The target is ribosome-binding factor A, a bacterial protein.

Target sequence: MPSRRLFRVSESIRSVLARLVTRERTLEGKLITITGVEVSPDLRHAQVYVTHLDGSSPDADIIHTLNMLKEEWQGELNKTLHIKYTPRLHFHVDEAQRRGDRILQIMTEIEPPPSP

Starting nanobody, numbered sequentially along the chain: QVQLQESGGGLEQPGGSLRLSCATSGVIFSINHMGWYRQAPGKQRELVATFVNGRREYYADFVEGRFTISRDNAKNTVYLQMNGLRPEDTAVYYCHAIARLPGRLFAHHYWGQGTQVTVSS

All structures and changes in binding described here come from computational prediction rather than measurement.

What does Tyr58Leu do to the starting design, the first reference, where this CDR2 tyrosine rests against the target's Leu31? It is predicted to be strongly deleterious. No reliable binding arrangement emerges, possibly because branched leucine lacks the reach to cover Leu31.

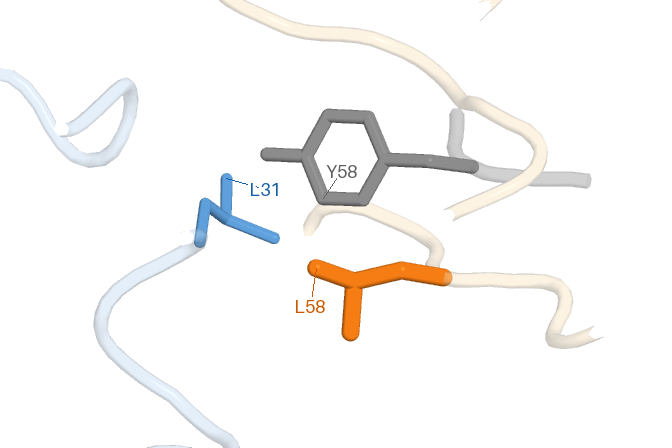
Tyr58Leu beside the target's Leu31, with the old side chain gray, the new one orange and target residues blue. Throughout, dashed lines are the polar contacts of just the one model drawn; the text goes by what most predictions agree on, which may be fewer bonds.

How does Leu105Arg/Ala107Gly fare? In the binder's CDR3, Leu105 touches the target's Phe7, while Ala107 lies against the target's Thr35 and hydrogen-bonds with it backbone to backbone. The pair comes out far behind in the prediction, with no dependable placement. A charge at an oily contact or a floppier backbone could each be responsible.

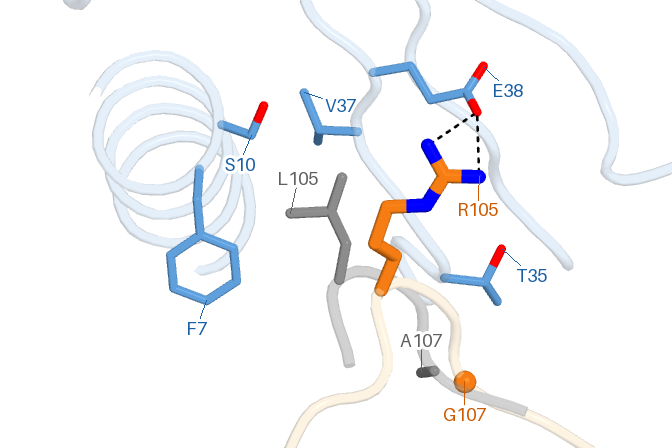
Leu105Arg/Ala107Gly near the target's Phe7 and Thr35.

What about Leu105Met/Phe106Tyr, which changes the binder's contact with target Phe7 and its ring lying over target Gly36, Glu38 and Tyr49? The prediction puts it behind the reference. Its position on the target is uncertain. Both edits are conservative, so this stretch may need a close fit, though neither can be singled out.

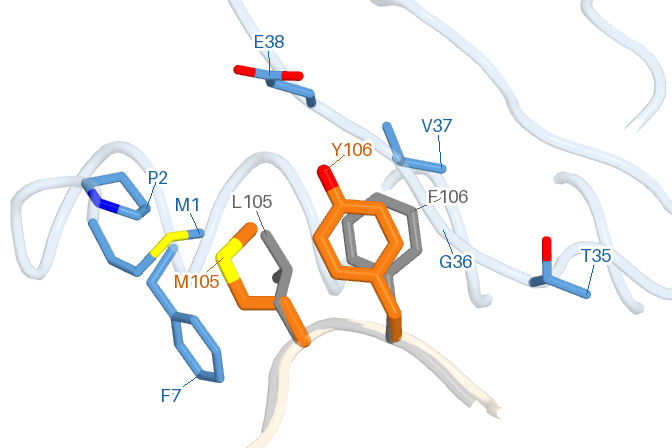
Leu105Met/Phe106Tyr near the target's Phe7, Gly36 and Glu38.

Where does Asn32Lys/Leu105Ile land, given that Asn32 in CDR1 touches the target's Thr33 and Leu105 its Phe7? It lands far behind in the prediction, without a trustworthy complex. Lysine may bring positive charge too near the target's Arg14, or isoleucine may branch too close to the backbone to fit.

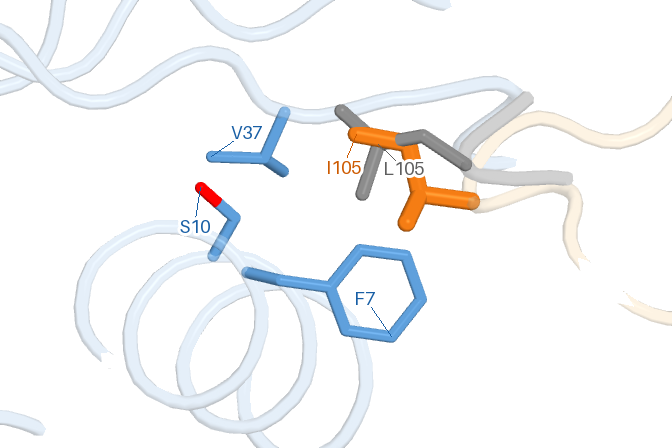
Leu105Ile, overlaid on the reference pose, near the target's Phe7, Ser10 and Val37.

What follows from Asn32Asp/Arg55Val, when Asn32 touches the target's Thr33 and Arg55 in CDR2 has no lasting contact? The pair is predicted to be neutral, and the reference stays. The binder shifts, but Asp32, similar in shape to asparagine, still meets Thr33, and Val55 remains uninvolved.

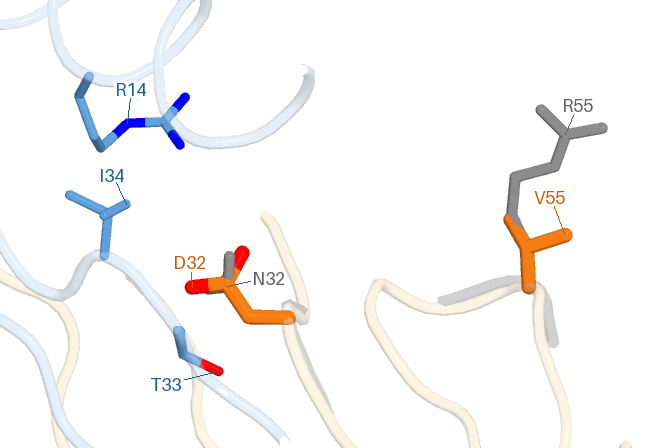
Asn32Asp/Arg55Val with the target's Arg14, Thr33 and Ile34.

How does Ala107Lys compare, replacing the small residue that sits on the target's Thr35 and pairs with its backbone? This edit is predicted to be highly deleterious. No convincing complex forms. A long, charged side chain probably has little room where the two backbones come so close.

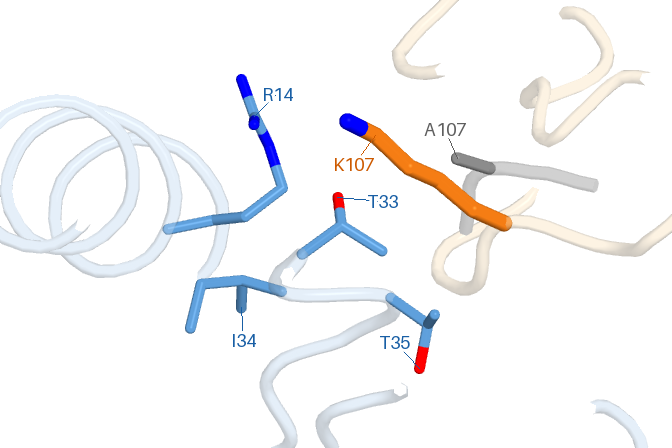
Ala107Lys near the target's Arg14, Thr33, Ile34 and Thr35.

What happens with Arg100Lys/Phe106Val? The binder's Arg100, in CDR3, forms a salt bridge with target Glu11 but lies near the like-charged Arg14, and Phe106 covers target Gly36, Glu38 and Tyr49. The variant comes out well behind in the prediction, its placement unresolved. Lysine keeps the charge, so the smaller valine is a plausible suspect, though the edits are not separated.

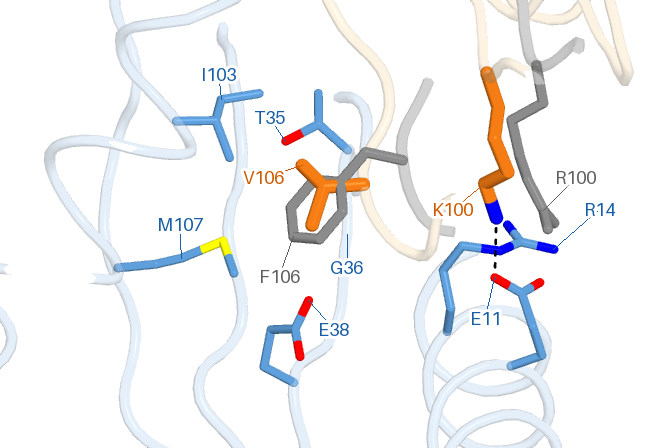
Arg100Lys/Phe106Val near the target's Glu11, Arg14, Gly36 and Glu38.

What is the effect of Phe106Ser/Ala107Pro, at the binder residues that lie along the target strand from Thr35 to Glu38? A large deleterious effect is predicted, and no dependable arrangement is found. Serine gives up the ring's surface, and proline has no backbone NH to offer a neighboring strand. Either might undo the fit.

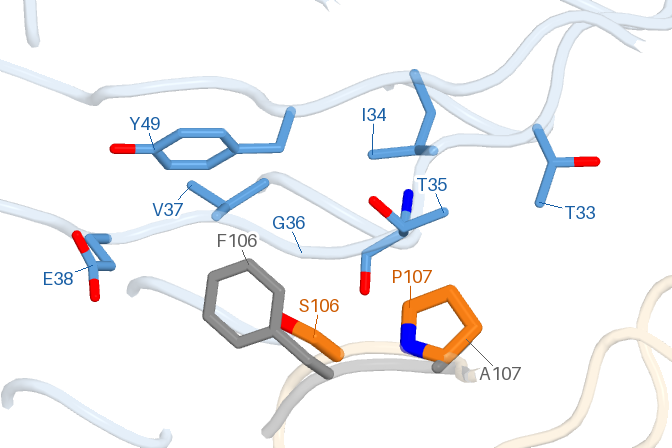
Phe106Ser/Ala107Pro, overlaid on the reference pose, near the target's Thr35, Gly36, Glu38 and Tyr49.

How does Arg100Ser/Phe106Leu do, replacing the arginine paired with target Glu11 and the ring over target Gly36, Glu38 and Tyr49? It comes out behind in the prediction. Leu106 keeps the ring's partners, but Ser100 makes no steady contact. In a shifted pose, the binder's Tyr37 bonds to the backbone of target Leu53 and its His108 meets target Met107, while Asn32 leaves target Thr33. Leucine seems bulky enough to hold the site, and the cost may lie in its smaller surface or in serine's short reach.

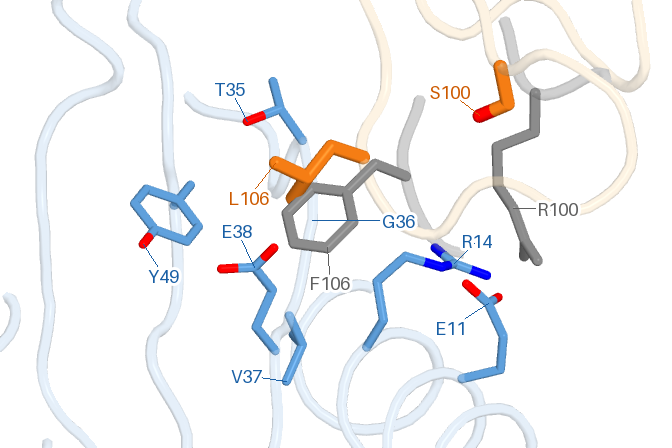
Arg100Ser/Phe106Leu near the target's Glu11, Arg14, Gly36, Glu38 and Tyr49.

What comes of Ile98Met/His108Tyr in CDR3, where Ile98 touches the target's Leu53 and His108 only grazes its Gln97? The pair is predicted to be deleterious. With no reliable complex to inspect, it is unclear whether the flexible methionine or the larger ring is responsible.

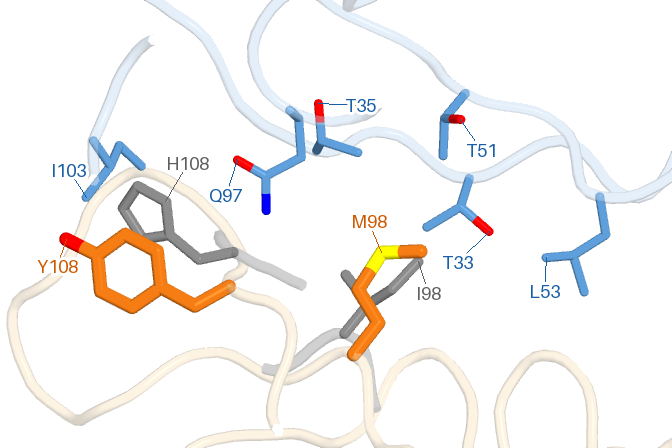
Ile98Met/His108Tyr near the target's Leu53, Gln97 and Ile103.

Where does Arg100Ser/Leu105Lys stand, changing the binder's partners for target Glu11 and Phe7? It stands far behind the reference in the prediction, with no settled position. The same serine is compatible with a defined complex in the previous round that used it, which casts suspicion on putting lysine at a hydrophobic contact.

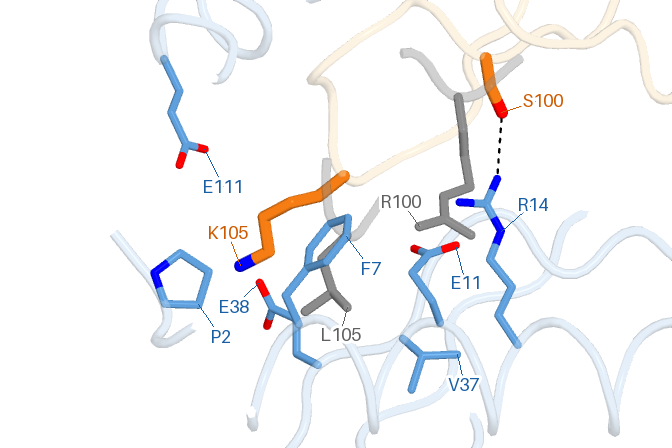
Arg100Ser/Leu105Lys near the target's Phe7, Glu11 and Arg14.

What does Ile98Ser do by itself to the design, in which Ile98 leans on the target's Leu53? It is predicted to be sharply deleterious, and the binder cannot be placed with confidence. Small, polar serine probably removes hydrophobic bulk that supports this part of the interface.

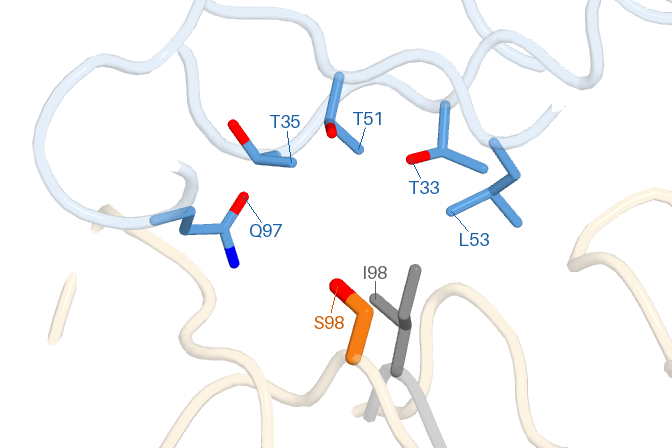
Ile98Ser near the target's Thr51, Leu53 and Gln97.

How does Asn32Asp fare alone, at the binder's contact with target Thr33? It comes out level in the prediction and is not kept. Asp32 still touches Thr33, while the pose moves and the binder's Arg100 loses its salt bridge to target Glu11. That bridge may therefore be worth little.

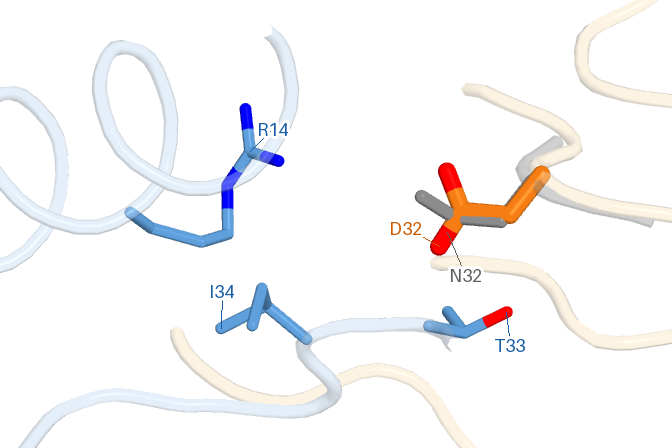
Asn32Asp near the target's Arg14, Thr33 and Ile34.

What about Phe106Thr, a single edit to the ring over the target's Gly36, Glu38 and Tyr49? The prediction places it far behind, and yields no credible complex. Glycine has no side chain and leaves an open patch on the strand, which threonine is probably too small and polar to cover.

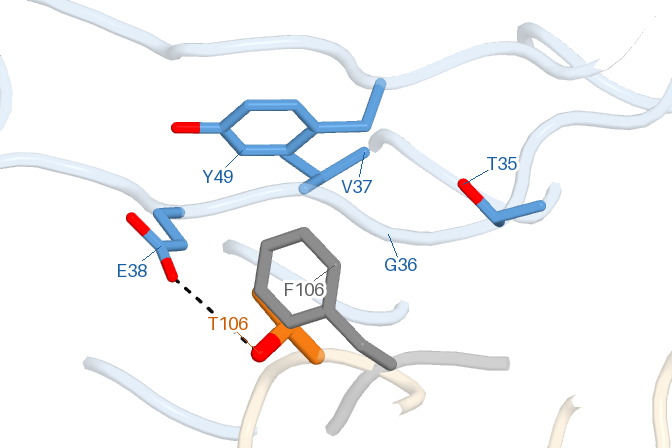
Phe106Thr near the target's Gly36, Glu38 and Tyr49.

What does Arg100His do, replacing the residue that pairs with target Glu11 and sits near target Arg14? It comes out ahead in the prediction and becomes the reference. His100 lies against Arg14 and hydrogen-bonds to the backbone of target Thr35. As the pose shifts, the binder's Asn32 bonds to target Thr33 and the Ile34 backbone, and its Tyr37 to the target's Leu53 backbone, while His33 lets go of Thr33. A mostly uncharged ring likely relieves repulsion from Arg14 while making contacts that serine cannot.

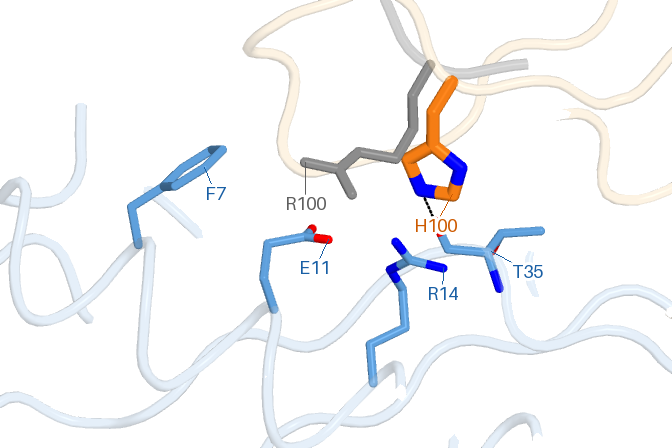
Arg100His near the target's Glu11, Arg14 and Thr35.

With His100 in place, how does His33Tyr/His109Thr compare? His33 in CDR1 now touches the target's Leu53, and His109 in CDR3 just brushes its Thr51. The pair is predicted to be beneficial, and both edits are carried forward. Tyr33 touches target Thr33, Thr51 and Leu53 and bonds to the Leu31 backbone. Thr109 bonds to target Gln97, rests on Ile103 and pairs its backbone with those of Arg102 and Leu104.

The binder moves again: its Ser30 bonds to target Arg14, His100 settles against Thr35, and Val52 trades Leu53 for Leu31, while its Tyr37 and Leu47 lose their contacts with target Leu53 and Asp54. Threonine favors extended backbones and may encourage the new pairing, but the gain belongs to the two edits together.

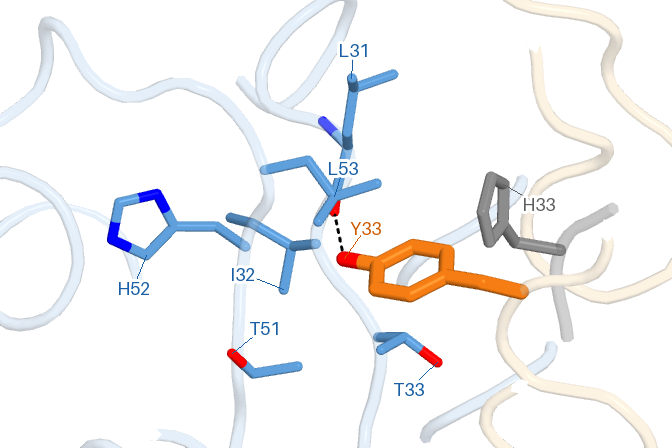
His33Tyr near the target's Leu31, Thr33, Thr51 and Leu53.

What results from His100Leu/Thr109His, when His100 touches and bonds to target Arg14 and Thr35, and Thr109 engages target Gln97 and Arg102 through Leu104? This variant falls behind in the prediction. Leu100 only touches Arg14, and His109 only Gln97. In the altered pose, the binder's Tyr33 gains contacts with target Leu31 and Ile32 but leaves Thr51, and Ser30 releases Arg14. The hydrogen bonds lost at both edited positions are a likely cause.

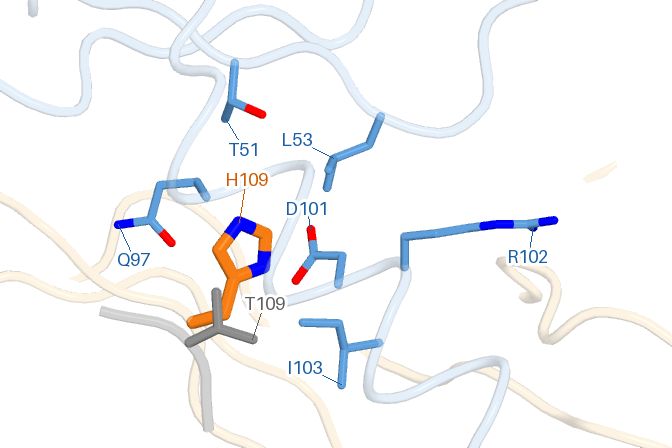
Thr109His near the target's Gln97, Arg102 and Ile103.

How does Tyr58Met/Tyr110Trp fare, with Tyr58 on the target's Leu31 and Tyr110, in CDR3, on its Leu104? It is predicted to make no real difference, so the reference stays. Both contacts persist, Trp110 adds a bond to the Leu104 backbone, and the binder's Asn53 meets target Thr22. Unbranched methionine may reach Leu31 better than leucine does, although the surrounding design also differs from the first round.

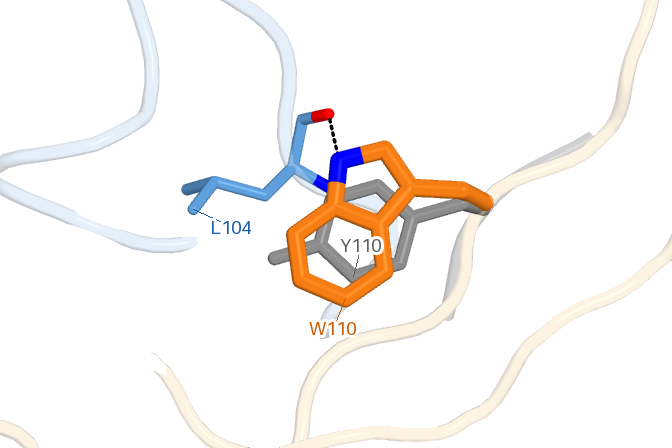
Tyr110Trp beside the target's Leu104.

What does Tyr33Ile/Tyr110Phe bring? The binder's Tyr33 touches target Thr33, Thr51 and Leu53 and bonds to the Leu31 backbone, while Tyr110 rests on target Leu104. The pair comes out ahead in the prediction and becomes the reference. Ile33 keeps only the contacts with Thr33 and Leu53, Phe110 stays on Leu104, and the binder's Ser30 loses its bond to target Arg14. The contacts alone do not explain the gain. Purely nonpolar side chains may suit these leucines, but neither edit is tested alone.

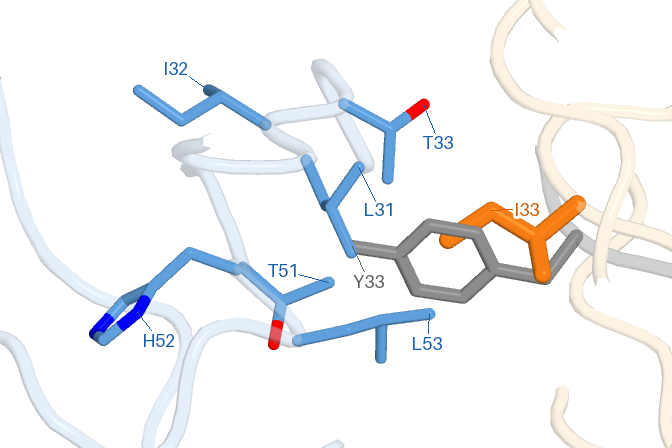
Tyr33Ile near the target's Leu31, Thr33, Thr51 and Leu53.

The best design overall carries His33Ile/Arg100His/His109Thr/Tyr110Phe. It comes out far ahead of the start in the prediction, with a confidently modelled interface.

Its sequence is: QVQLQESGGGLEQPGGSLRLSCATSGVIFSINIMGWYRQAPGKQRELVATFVNGRREYYADFVEGRFTISRDNAKNTVYLQMNGLRPEDTAVYYCHAIAHLPGRLFAHTFWGQGTQVTVSS

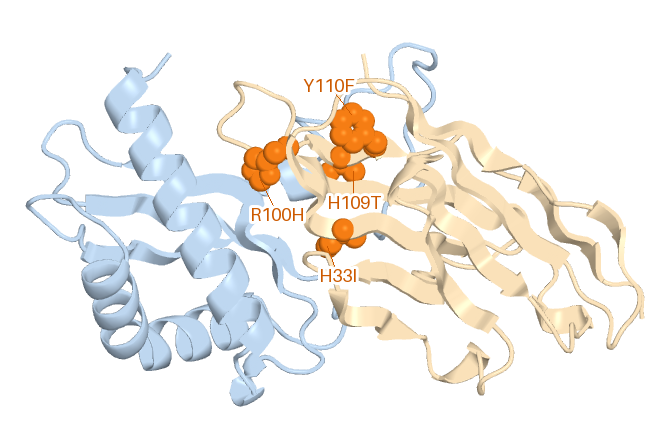
The whole final complex, with the target pale blue, the binder pale orange and side chains that differ from the start as orange spheres.

The predictions favor a binder whose CDR3 lies along the target strand around Thr35. That calls for a small residue at binder position 107, where alanine pairs backbones, and a large hydrophobic one at 106, where phenylalanine covers target Gly36, Glu38 and Tyr49. Leucine at 105, against target Phe7, and isoleucine at 98 are best retained: every variant changing them falls behind, although 105 is never changed alone. Facing target Arg14, position 100 does best with histidine, a mostly neutral ring that can hydrogen-bond, even at the price of the Glu11 salt bridge.

The favored designs also engage the target's Gln97 and its Arg102 to Leu104 loop, through threonine at binder position 109 and an aromatic residue at 110. On the other side, isoleucine at 33 meets target Thr33 and Leu53, asparagine at 32 bonds to the strand, and a long side chain at 58 covers target Leu31. The choices at 33, 109 and 110 rest on paired edits. The predictions argue against small polar residues at 98 or 106, lysine at 107 and leucine at 58, and, less directly, against positive charge at 105.